Designing a minibinder for ribosome-binding factor A

The target is bacterial ribosome-binding factor A: MNQRNHRLSELIYREIGSIILTEMRDPRFKDLTITGVKLNDDLSYAKVYFTIPDHTKIKETAKALNHAQGFFRSKIGERIDIKYIPQIKFYFDESQQNADKIEQIFREIHSEKLNS

The starting binder is: QEEEEEEGLSRYQRRRRRFFRLMQELFVYLREKARERGDEELLREVEREDERLKRFQDIDDEELNNILRAIQRFVKRVQ

The two are predicted to dock like this:
């Protein structure tokens, strides 16, 4: 992994979390957690992943976050010393649900093996 | 403790790496079950999904979900 790419993704990860906590008053973001940032190879585009406890609000929350992407880019420009601010798009982090499904299947398989 | 070697990765990236490891274990299980049953069609399907996973190291969540659904279908087929 490119050290510059890794360092920038960590900075963006940290600053977006801080911006949500300190500069946004939207109650939809109160329980939101940023779980990761993935940059493309030329650092022009950042995918920002998030989770929330109430999954019925995922679509609404993602829409609100992405509607505010210009605000996030402006604040990142103020906080991080970089020449070009990447485009930012927010995605719900499905990795936990996927892990739960796989682990459940794996446990069922292990239980069946012991009994058969 | 194995998470220490992943210290430079985000929580999302660490979780995805764990997914790939668990999915590989499921493919081993499914290949064994397909061989035990003489189900050559299932064996070919499992190998195809395993190859998809290996070719797309940066596979997006939608494609990963599709592979998961295939695995669920395969597990039901061998039970």
């Amino acid at each position: 992994m490119n050290q510059r790419n890794h360092r920038l993704s960590e900075l963006i990860y940290r600053e977006i979390g801080s911006i949500i906590l300190t500069e946004m008053r939207d109650p939809r973001f109160k329980d939101l957690t940023i779980t990761g940032v993935k940059l493309n190879d030329d650092l022009s585009y950042a995918k920002v992943y998030f989770t929330i406890p109430d999954h019925t609000k995922i679509k609404e929350t993602a829409k609100a976050l992405n509607h505010a992407q210009g605000f996030f880019r402006s604040k990142i420009g103020e906080r991080i010393d970089i020449k070009y601010i990447p485009q930012i798009k927010f995605y719900f982090d499905e990795s936990q649900q996927n892990a739960d499904k796989i682990e459940q299947i794996f446990r069922e398989i292990h239980s069946e093996k012991l009994n058969s | 403790q194995e998470e220490e070697e992943e210290e430079g990765l985000s929580r999302y990236q660490r979780r995805r790496r764990r997914f790939f490891r668990l999915m590989q274990e499921l493919f081993v299980y499914l290949r064994e079950k397909a061989r035990e049953r003489g189900d050559e069609e299932l064996l070919r399907e499992v190998e195809r999904e395993d190859e998809r996973l290996k070719r797309f190291q940066d596979i997006d969540d939608e494609e990963l979900n599709n592979i998961l659904r295939a695995i669920q279908r395969f597990v039901k087929r061998v039970q």

All structures and binding outcomes here are computer predictions, and none has been measured.

1. What happens when Arg18 to Asn and Tyr29 to Val are made in the binder's first helix? The variant comes out behind the starting design in the prediction, with no reliable placement on the target. Arg18 originally forms a salt bridge with the target's Glu103, and Tyr29 rests on its Ile109. Asparagine has no charge and valine has less reach, so either could be responsible. The starting binder remains the working design.

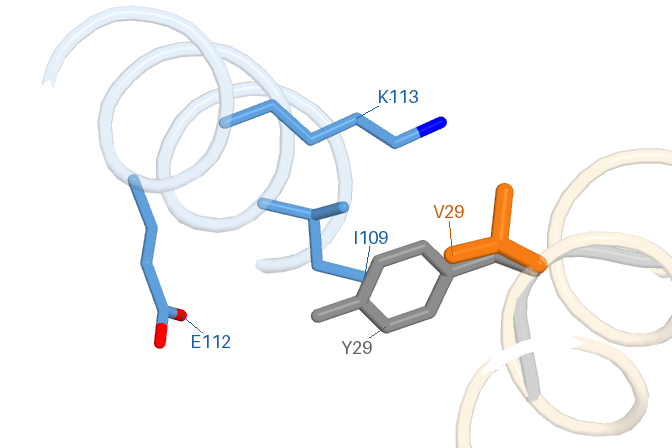
Tyr29 to Val, overlaid on the earlier pose near the target's Ile109, with the old side chain gray, the new one orange and target residues blue. Dashes in these pictures mark polar contacts in a single prediction; some don't hold up in repeat predictions, and the text doesn't count them.

2. How do Leu9 to Phe, in a loop, and Tyr29 to Asn fare? They also fall behind in the prediction, and the binding position is uncertain. Leu9 only grazes the target's Met1 and His6, so it has little contact to lose. Small, polar asparagine is probably a poor partner for the target's hydrophobic Ile109, though the bulkier phenylalanine may contribute too.

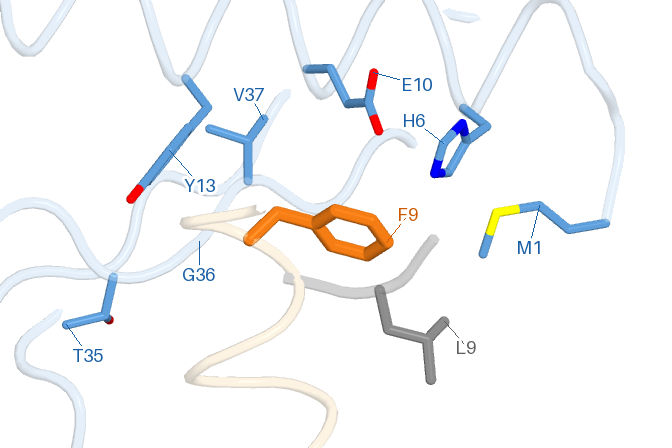
Leu9 to Phe, overlaid on the earlier pose near the target's Met1 and His6.

3. What about Ser10 to Leu, Glu25 to Tyr and Tyr29 to Val? The prediction puts this variant behind, without a dependable pose. Ser10 lies lightly against the target's Thr35 to Val37, and Glu25 just reaches its Phe106. Every variant so far has lost the ring at position 29, which makes that a shared suspect, but never an isolated one.

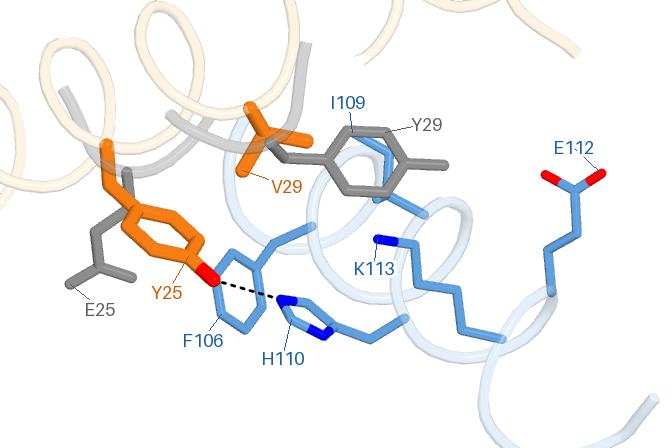
Tyr29 to Val and Glu25 to Tyr, with the target's Phe106 and Ile109.

4. Do Met23 to Trp in the first helix and Asn65 to Leu in the third help? The pair comes out behind in the prediction and finds no clear placement. In the working design, flexible Met23 sits against the target's Ile102, where a large, rigid tryptophan may not fit. Leucine, meanwhile, cannot make Asn65's hydrogen bond to the target's Glu94.

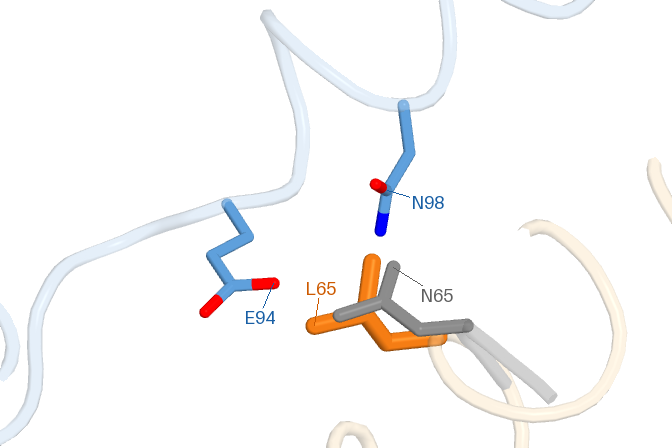
Asn65 to Leu, beside the target's Glu94 and Asn98.

5. What follows from Gln13 to Asn, Asp58 to Glu and Val75 to Ser, one in each helix? This set lands behind in the prediction, its pose unresolved. Glutamate retains the charge that pairs Asp58 with the target's Lys38, and the other two positions make only glancing contact. Serine does put a polar group near the target's Ile105 and Ile109, but the contacts offer no clear explanation.

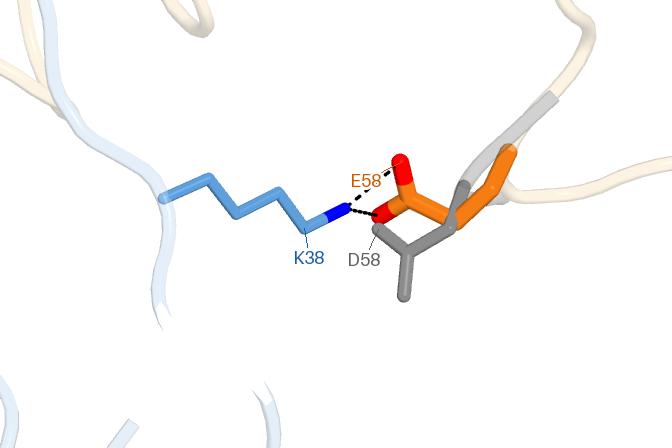
Asp58 to Glu, beside the target's Lys38.

6. How does the binder respond to Arg15 to Gln, Leu22 to Ile and Asp61 to Leu? It comes out behind in the prediction, with no trustworthy arrangement. Arg15 lies along the target's Ser95 and Gln96, hydrogen bonding to the latter, and Leu22 meets its Ile102. Isoleucine branches closer to the backbone and may fit differently. Removing Asp61's negative charge from beside the target's Asp93 sounds helpful, but any benefit is hidden in this combination.

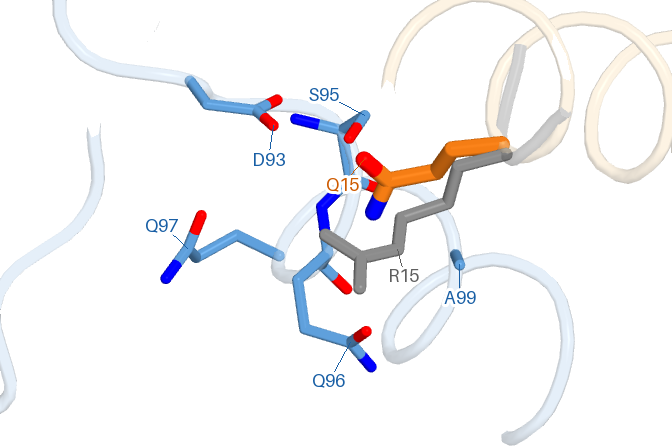
Arg15 to Gln, overlaid on the earlier pose near the target's Ser95 and Gln96.

7. What is the effect of Tyr12 to Ser in the first helix with Gln79 to Arg at the chain's end? The prediction places it behind, and the pose is uncertain. Tyr12 makes a backbone hydrogen bond with the target's Thr35 and nestles against its Tyr49, Asp93 and Ser95. Serine could keep the bond but cannot fill that space. Arginine might suit the target's Glu112, which Gln79 touches, but no such pairing can be confirmed.

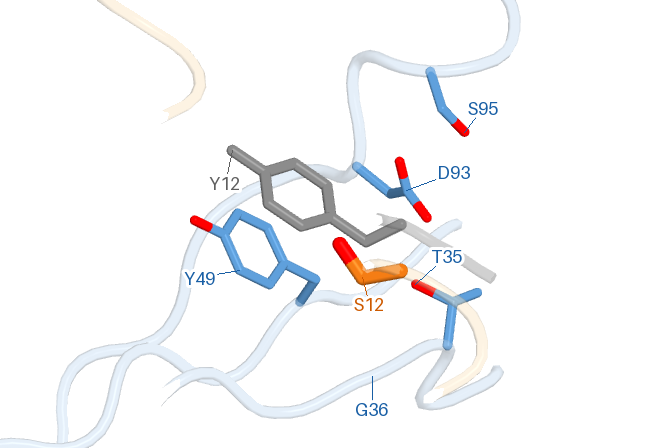
Tyr12 to Ser, among the target's Thr35, Tyr49, Asp93 and Ser95.

8. And Tyr12 to Ala with Glu25 to Tyr and Val75 to Ile? These come out behind in the prediction too, with no settled placement. Positions 25 and 75 start with only faint contacts, whereas alanine strips away the ring that meets the target's Tyr49. As in the previous trial, the small residue at 12 is a plausible cause.

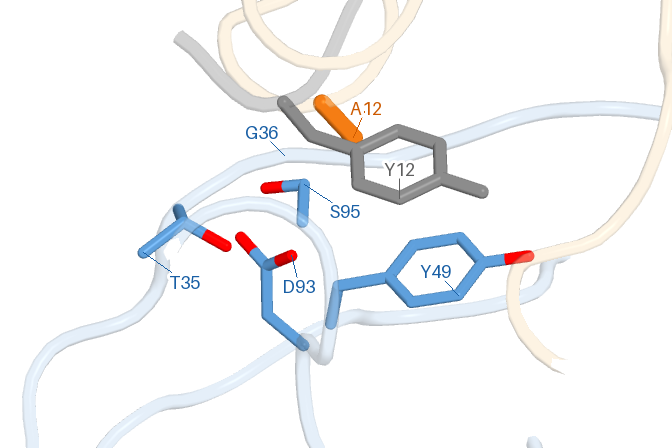
Tyr12 to Ala, overlaid on the earlier pose near the target's Thr35 and Tyr49.

9. What do Arg15 to Val, Phe19 to Leu and Glu25 to Arg do along the first helix? Together they come out ahead in the prediction. Val15 stays against the target's Ser95 and Gln96 without the hydrogen bond. Leu19 keeps the target's Asn98 and trades Ile102 for Ala99, while Arg25 lays its long side chain on Phe106, which glutamate hardly reached. Elsewhere, binder Leu22 gains the target's Glu103 and Val75 gains Ile105, while Asp58, Asp61 and Gln72 lose their contacts with Lys38, Glu94 and Ile105, respectively. The helix may sit better overall, though no single replacement can claim the gain. All three enter the working design.

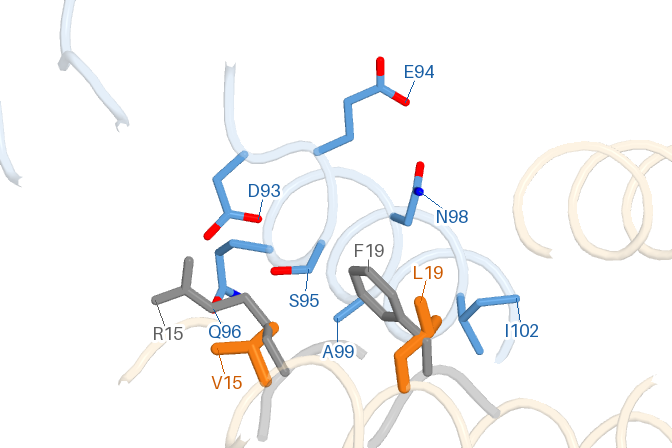
Phe19 to Leu and Arg15 to Val, with the target's Ser95, Gln96, Asn98, Ala99 and Ile102.

10. Where do Ser10 to Glu, Arg11 to Asn and Ile59 to Met leave the binder? They leave it behind the updated working design in the prediction. Arg11 packs against the target's Thr35 and shares a backbone hydrogen bond with it, but Asn11 merely brushes it. Glu10 loses serine's light touch, and position 59 has no lasting contact either way. A looser hold on this target strand probably explains the result.

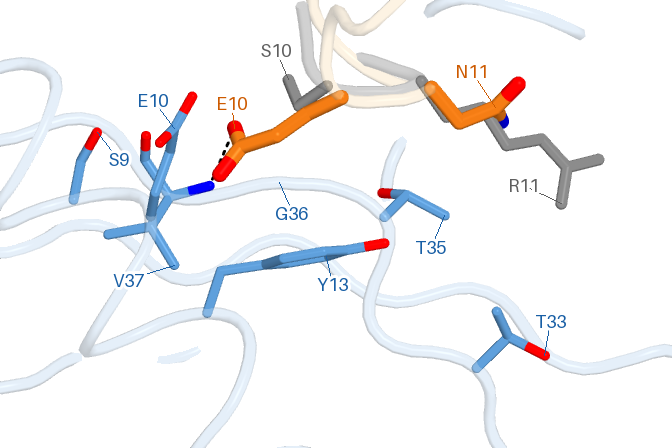
Arg11 to Asn and Ser10 to Glu, near the target's Thr35 and Gly36.

11. What comes of Arg18 to Ala, Tyr29 to Phe and Ile71 to Leu? The prediction has the variant about level, and the working design stays. Phe29 still rests on the target's Ile109, suggesting that the ring matters more than the hydroxyl. Ala18 gives up the salt bridge to the target's Glu103, and Leu71 and Leu26 lose touch with its Ile102, while Asp58 regains its Lys38. The Arg18 salt bridge looks dispensable, although gains and losses may be cancelling.

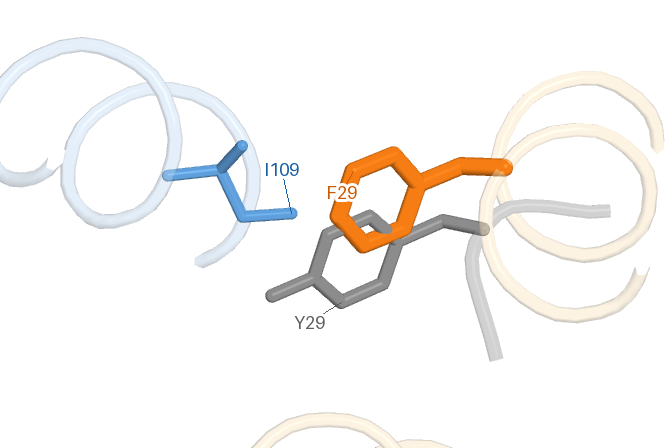
Tyr29 to Phe, against the target's Ile109.

12. How do Arg25 to Lys, Tyr29 to Ser and Asn65 to Arg turn out? They come out far behind in the prediction, with no credible pose. Lysine lacks the flat end group arginine can offer the target's Phe106, and serine removes the ring over Ile109. Arginine may be too long to reproduce Asn65's hydrogen bonds, now to the target's Glu94 and Asn98. Any of these could contribute.

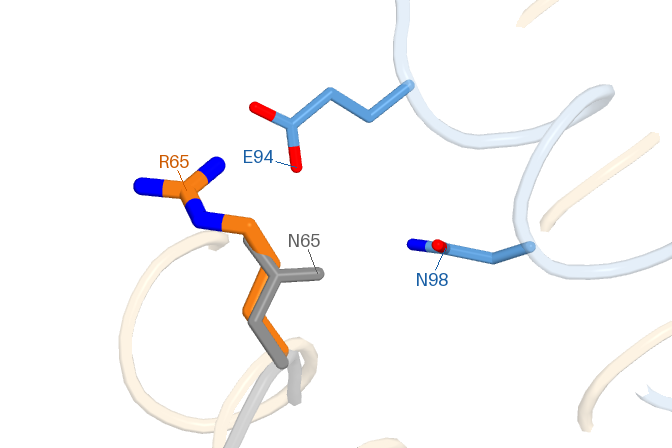
Asn65 to Arg, overlaid on the earlier pose near the target's Glu94 and Asn98.

13. What happens with Tyr12 to Pro and, in the third helix, Leu68 to Tyr? The variant drops far behind in the prediction and cannot be placed reliably. Proline lacks both the aromatic ring and the backbone NH, so it may disrupt the pairing with the target's Thr35. Tyrosine may also crowd the spot where Leu68 meets the target's Asn98 and Ile102.

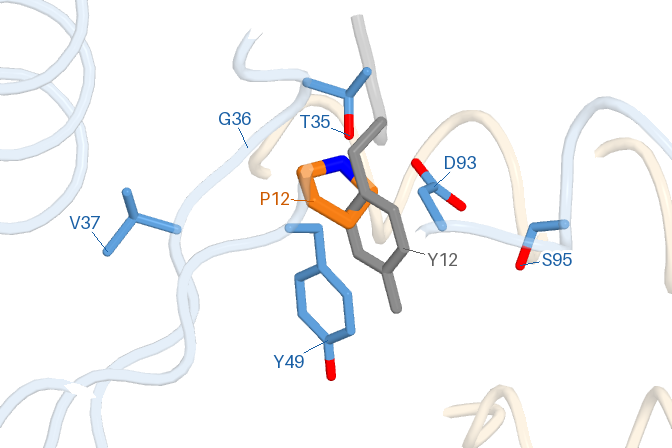
Tyr12 to Pro, with the target's Thr35, Tyr49 and Asp93.

14. What about Leu19 to Asn, with Asp60 to Ser in a loop? This pair comes out far ahead in the prediction. Leu19 only leans on the target's Asn98 and Ala99, whereas Asn19 hydrogen bonds to the backbone of Ser95 and touches Ala99 and Ile102. Binder Val75 gains the target's Ile109, while Leu22 loses Glu103 and Leu26 loses Ile102. Position 60 has no steady contact before or after, so the new hydrogen bond is the likelier cause, though an indirect effect of serine is possible. Both replacements join the working design.

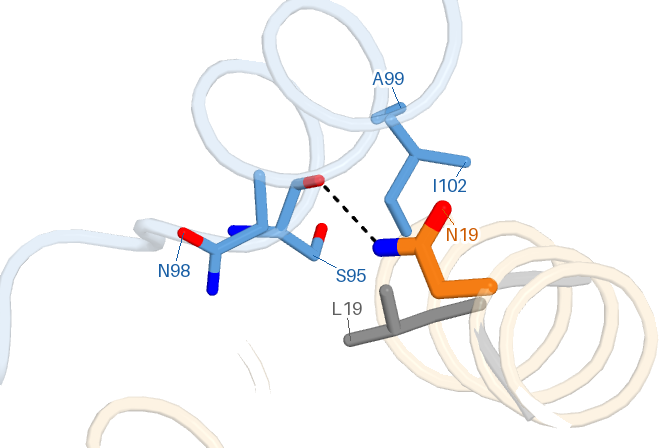
Leu19 to Asn, with the target's Ser95, Asn98, Ala99 and Ile102.

15. How do Tyr12 to Phe, Val75 to Phe and Gln79 to Glu compare? They trail the new working design in the prediction. Phe12 preserves tyrosine's contacts, and Phe75 adds the target's Glu108 to Ile105 and Ile109. Glu79, however, puts a negative charge near that same Glu108. Repulsion is a reasonable explanation, but the missing hydroxyl at 12 or the added bulk at 75 could also matter.

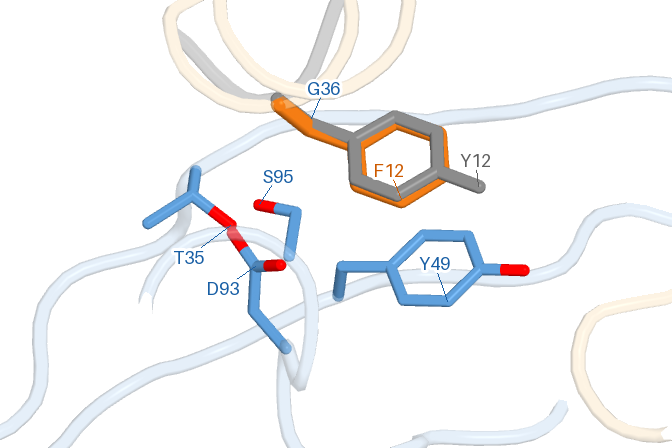
Tyr12 to Phe, among the target's Thr35, Tyr49 and Asp93.

16. What do Ser10 to Pro and Tyr12 to Pro do together? The prediction puts them far behind. Pro10 touches the target's Val37 and Lys38, and Pro12 still meets its Thr35, Tyr49 and Asp93. Yet the hydrogen bonds from binder positions 10, 11 and 12 to the backbone of Thr35 all vanish, as does Arg11's packing there. Touching the strand apparently cannot substitute for bonding to it.

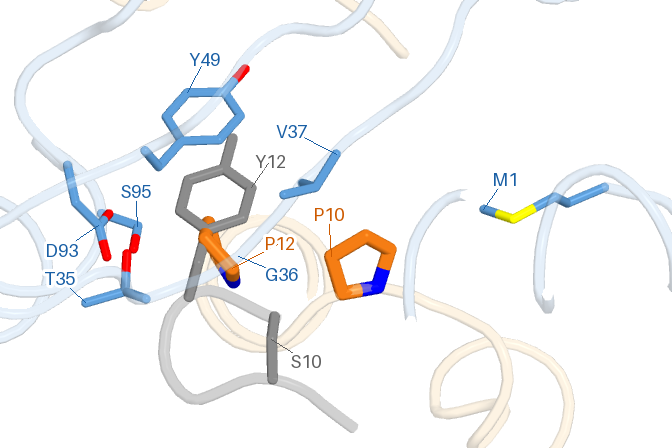
Tyr12 to Pro and Ser10 to Pro, along the target's Thr35, Gly36 and Val37.

17. What results from Ser10 to Asn, Arg18 to Tyr and Leu68 to Lys? The variant comes out behind in the prediction. Tyr18 gains contact with the target's Ala99 and a hydrogen bond to Glu103, where arginine no longer holds a steady contact. But Asn10 loses serine's bond to the target's Thr35 backbone. Lys68 keeps the target's Ile102 while placing a positive charge beside its Lys101, and Asn65 loses its bond to Glu94. These costs seem to outweigh the gain.

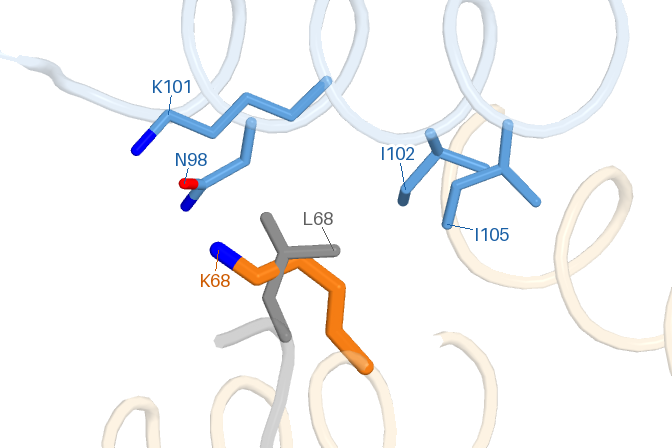
Leu68 to Lys, beside the target's Asn98, Lys101 and Ile102.

The best design overall comes from trial 14 and is far ahead of the start in the prediction, with a confidently modelled interface. It carries Arg15 to Val, Phe19 to Asn, Glu25 to Arg and Asp60 to Ser.

Its sequence is: QEEEEEEGLSRYQRVRRRNFRLMQRLFVYLREKARERGDEELLREVEREDERLKRFQDISDEELNNILRAIQRFVKRVQ

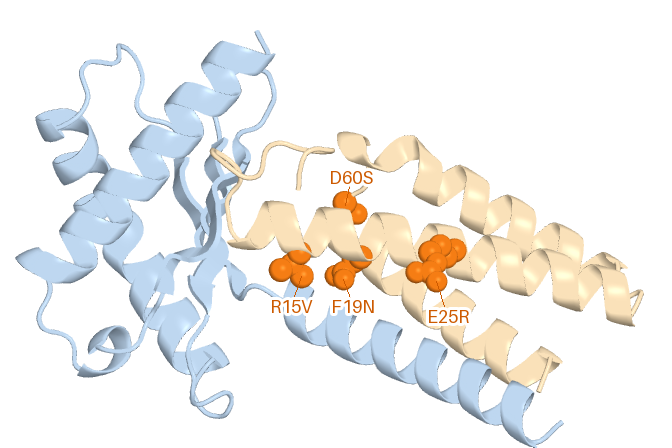
The final complex, with the target pale blue, the binder pale orange and side chains that differ from the start as orange spheres.

The predictions favor a binder that holds two parts of this target. At the target's Thr35 strand, they favor hydrogen bonds from Ser10 and from the backbones of Arg11 and Tyr12, with an aromatic ring at 12 against the target's Tyr49 and Asp93. Along the target's helix, they favor compact Val15 and a short hydrogen bond donor, Asn19, at Ser95, with Asn65 bonding to Glu94. Further along, the target's Ile102, Ile105, Phe106 and Ile109 call for mostly hydrophobic partners: binder Leu22, Met23, Leu26, Leu68 and Val75, joined by the long side chains of Arg25 and Gln72 and an aromatic ring at 29.

The predictions disfavor proline at binder positions 10 and 12, small residues at 12 or 29, and like charges beside the target's Lys101 or Glu108. Every trial combines replacements, so these preferences are inferences about each position.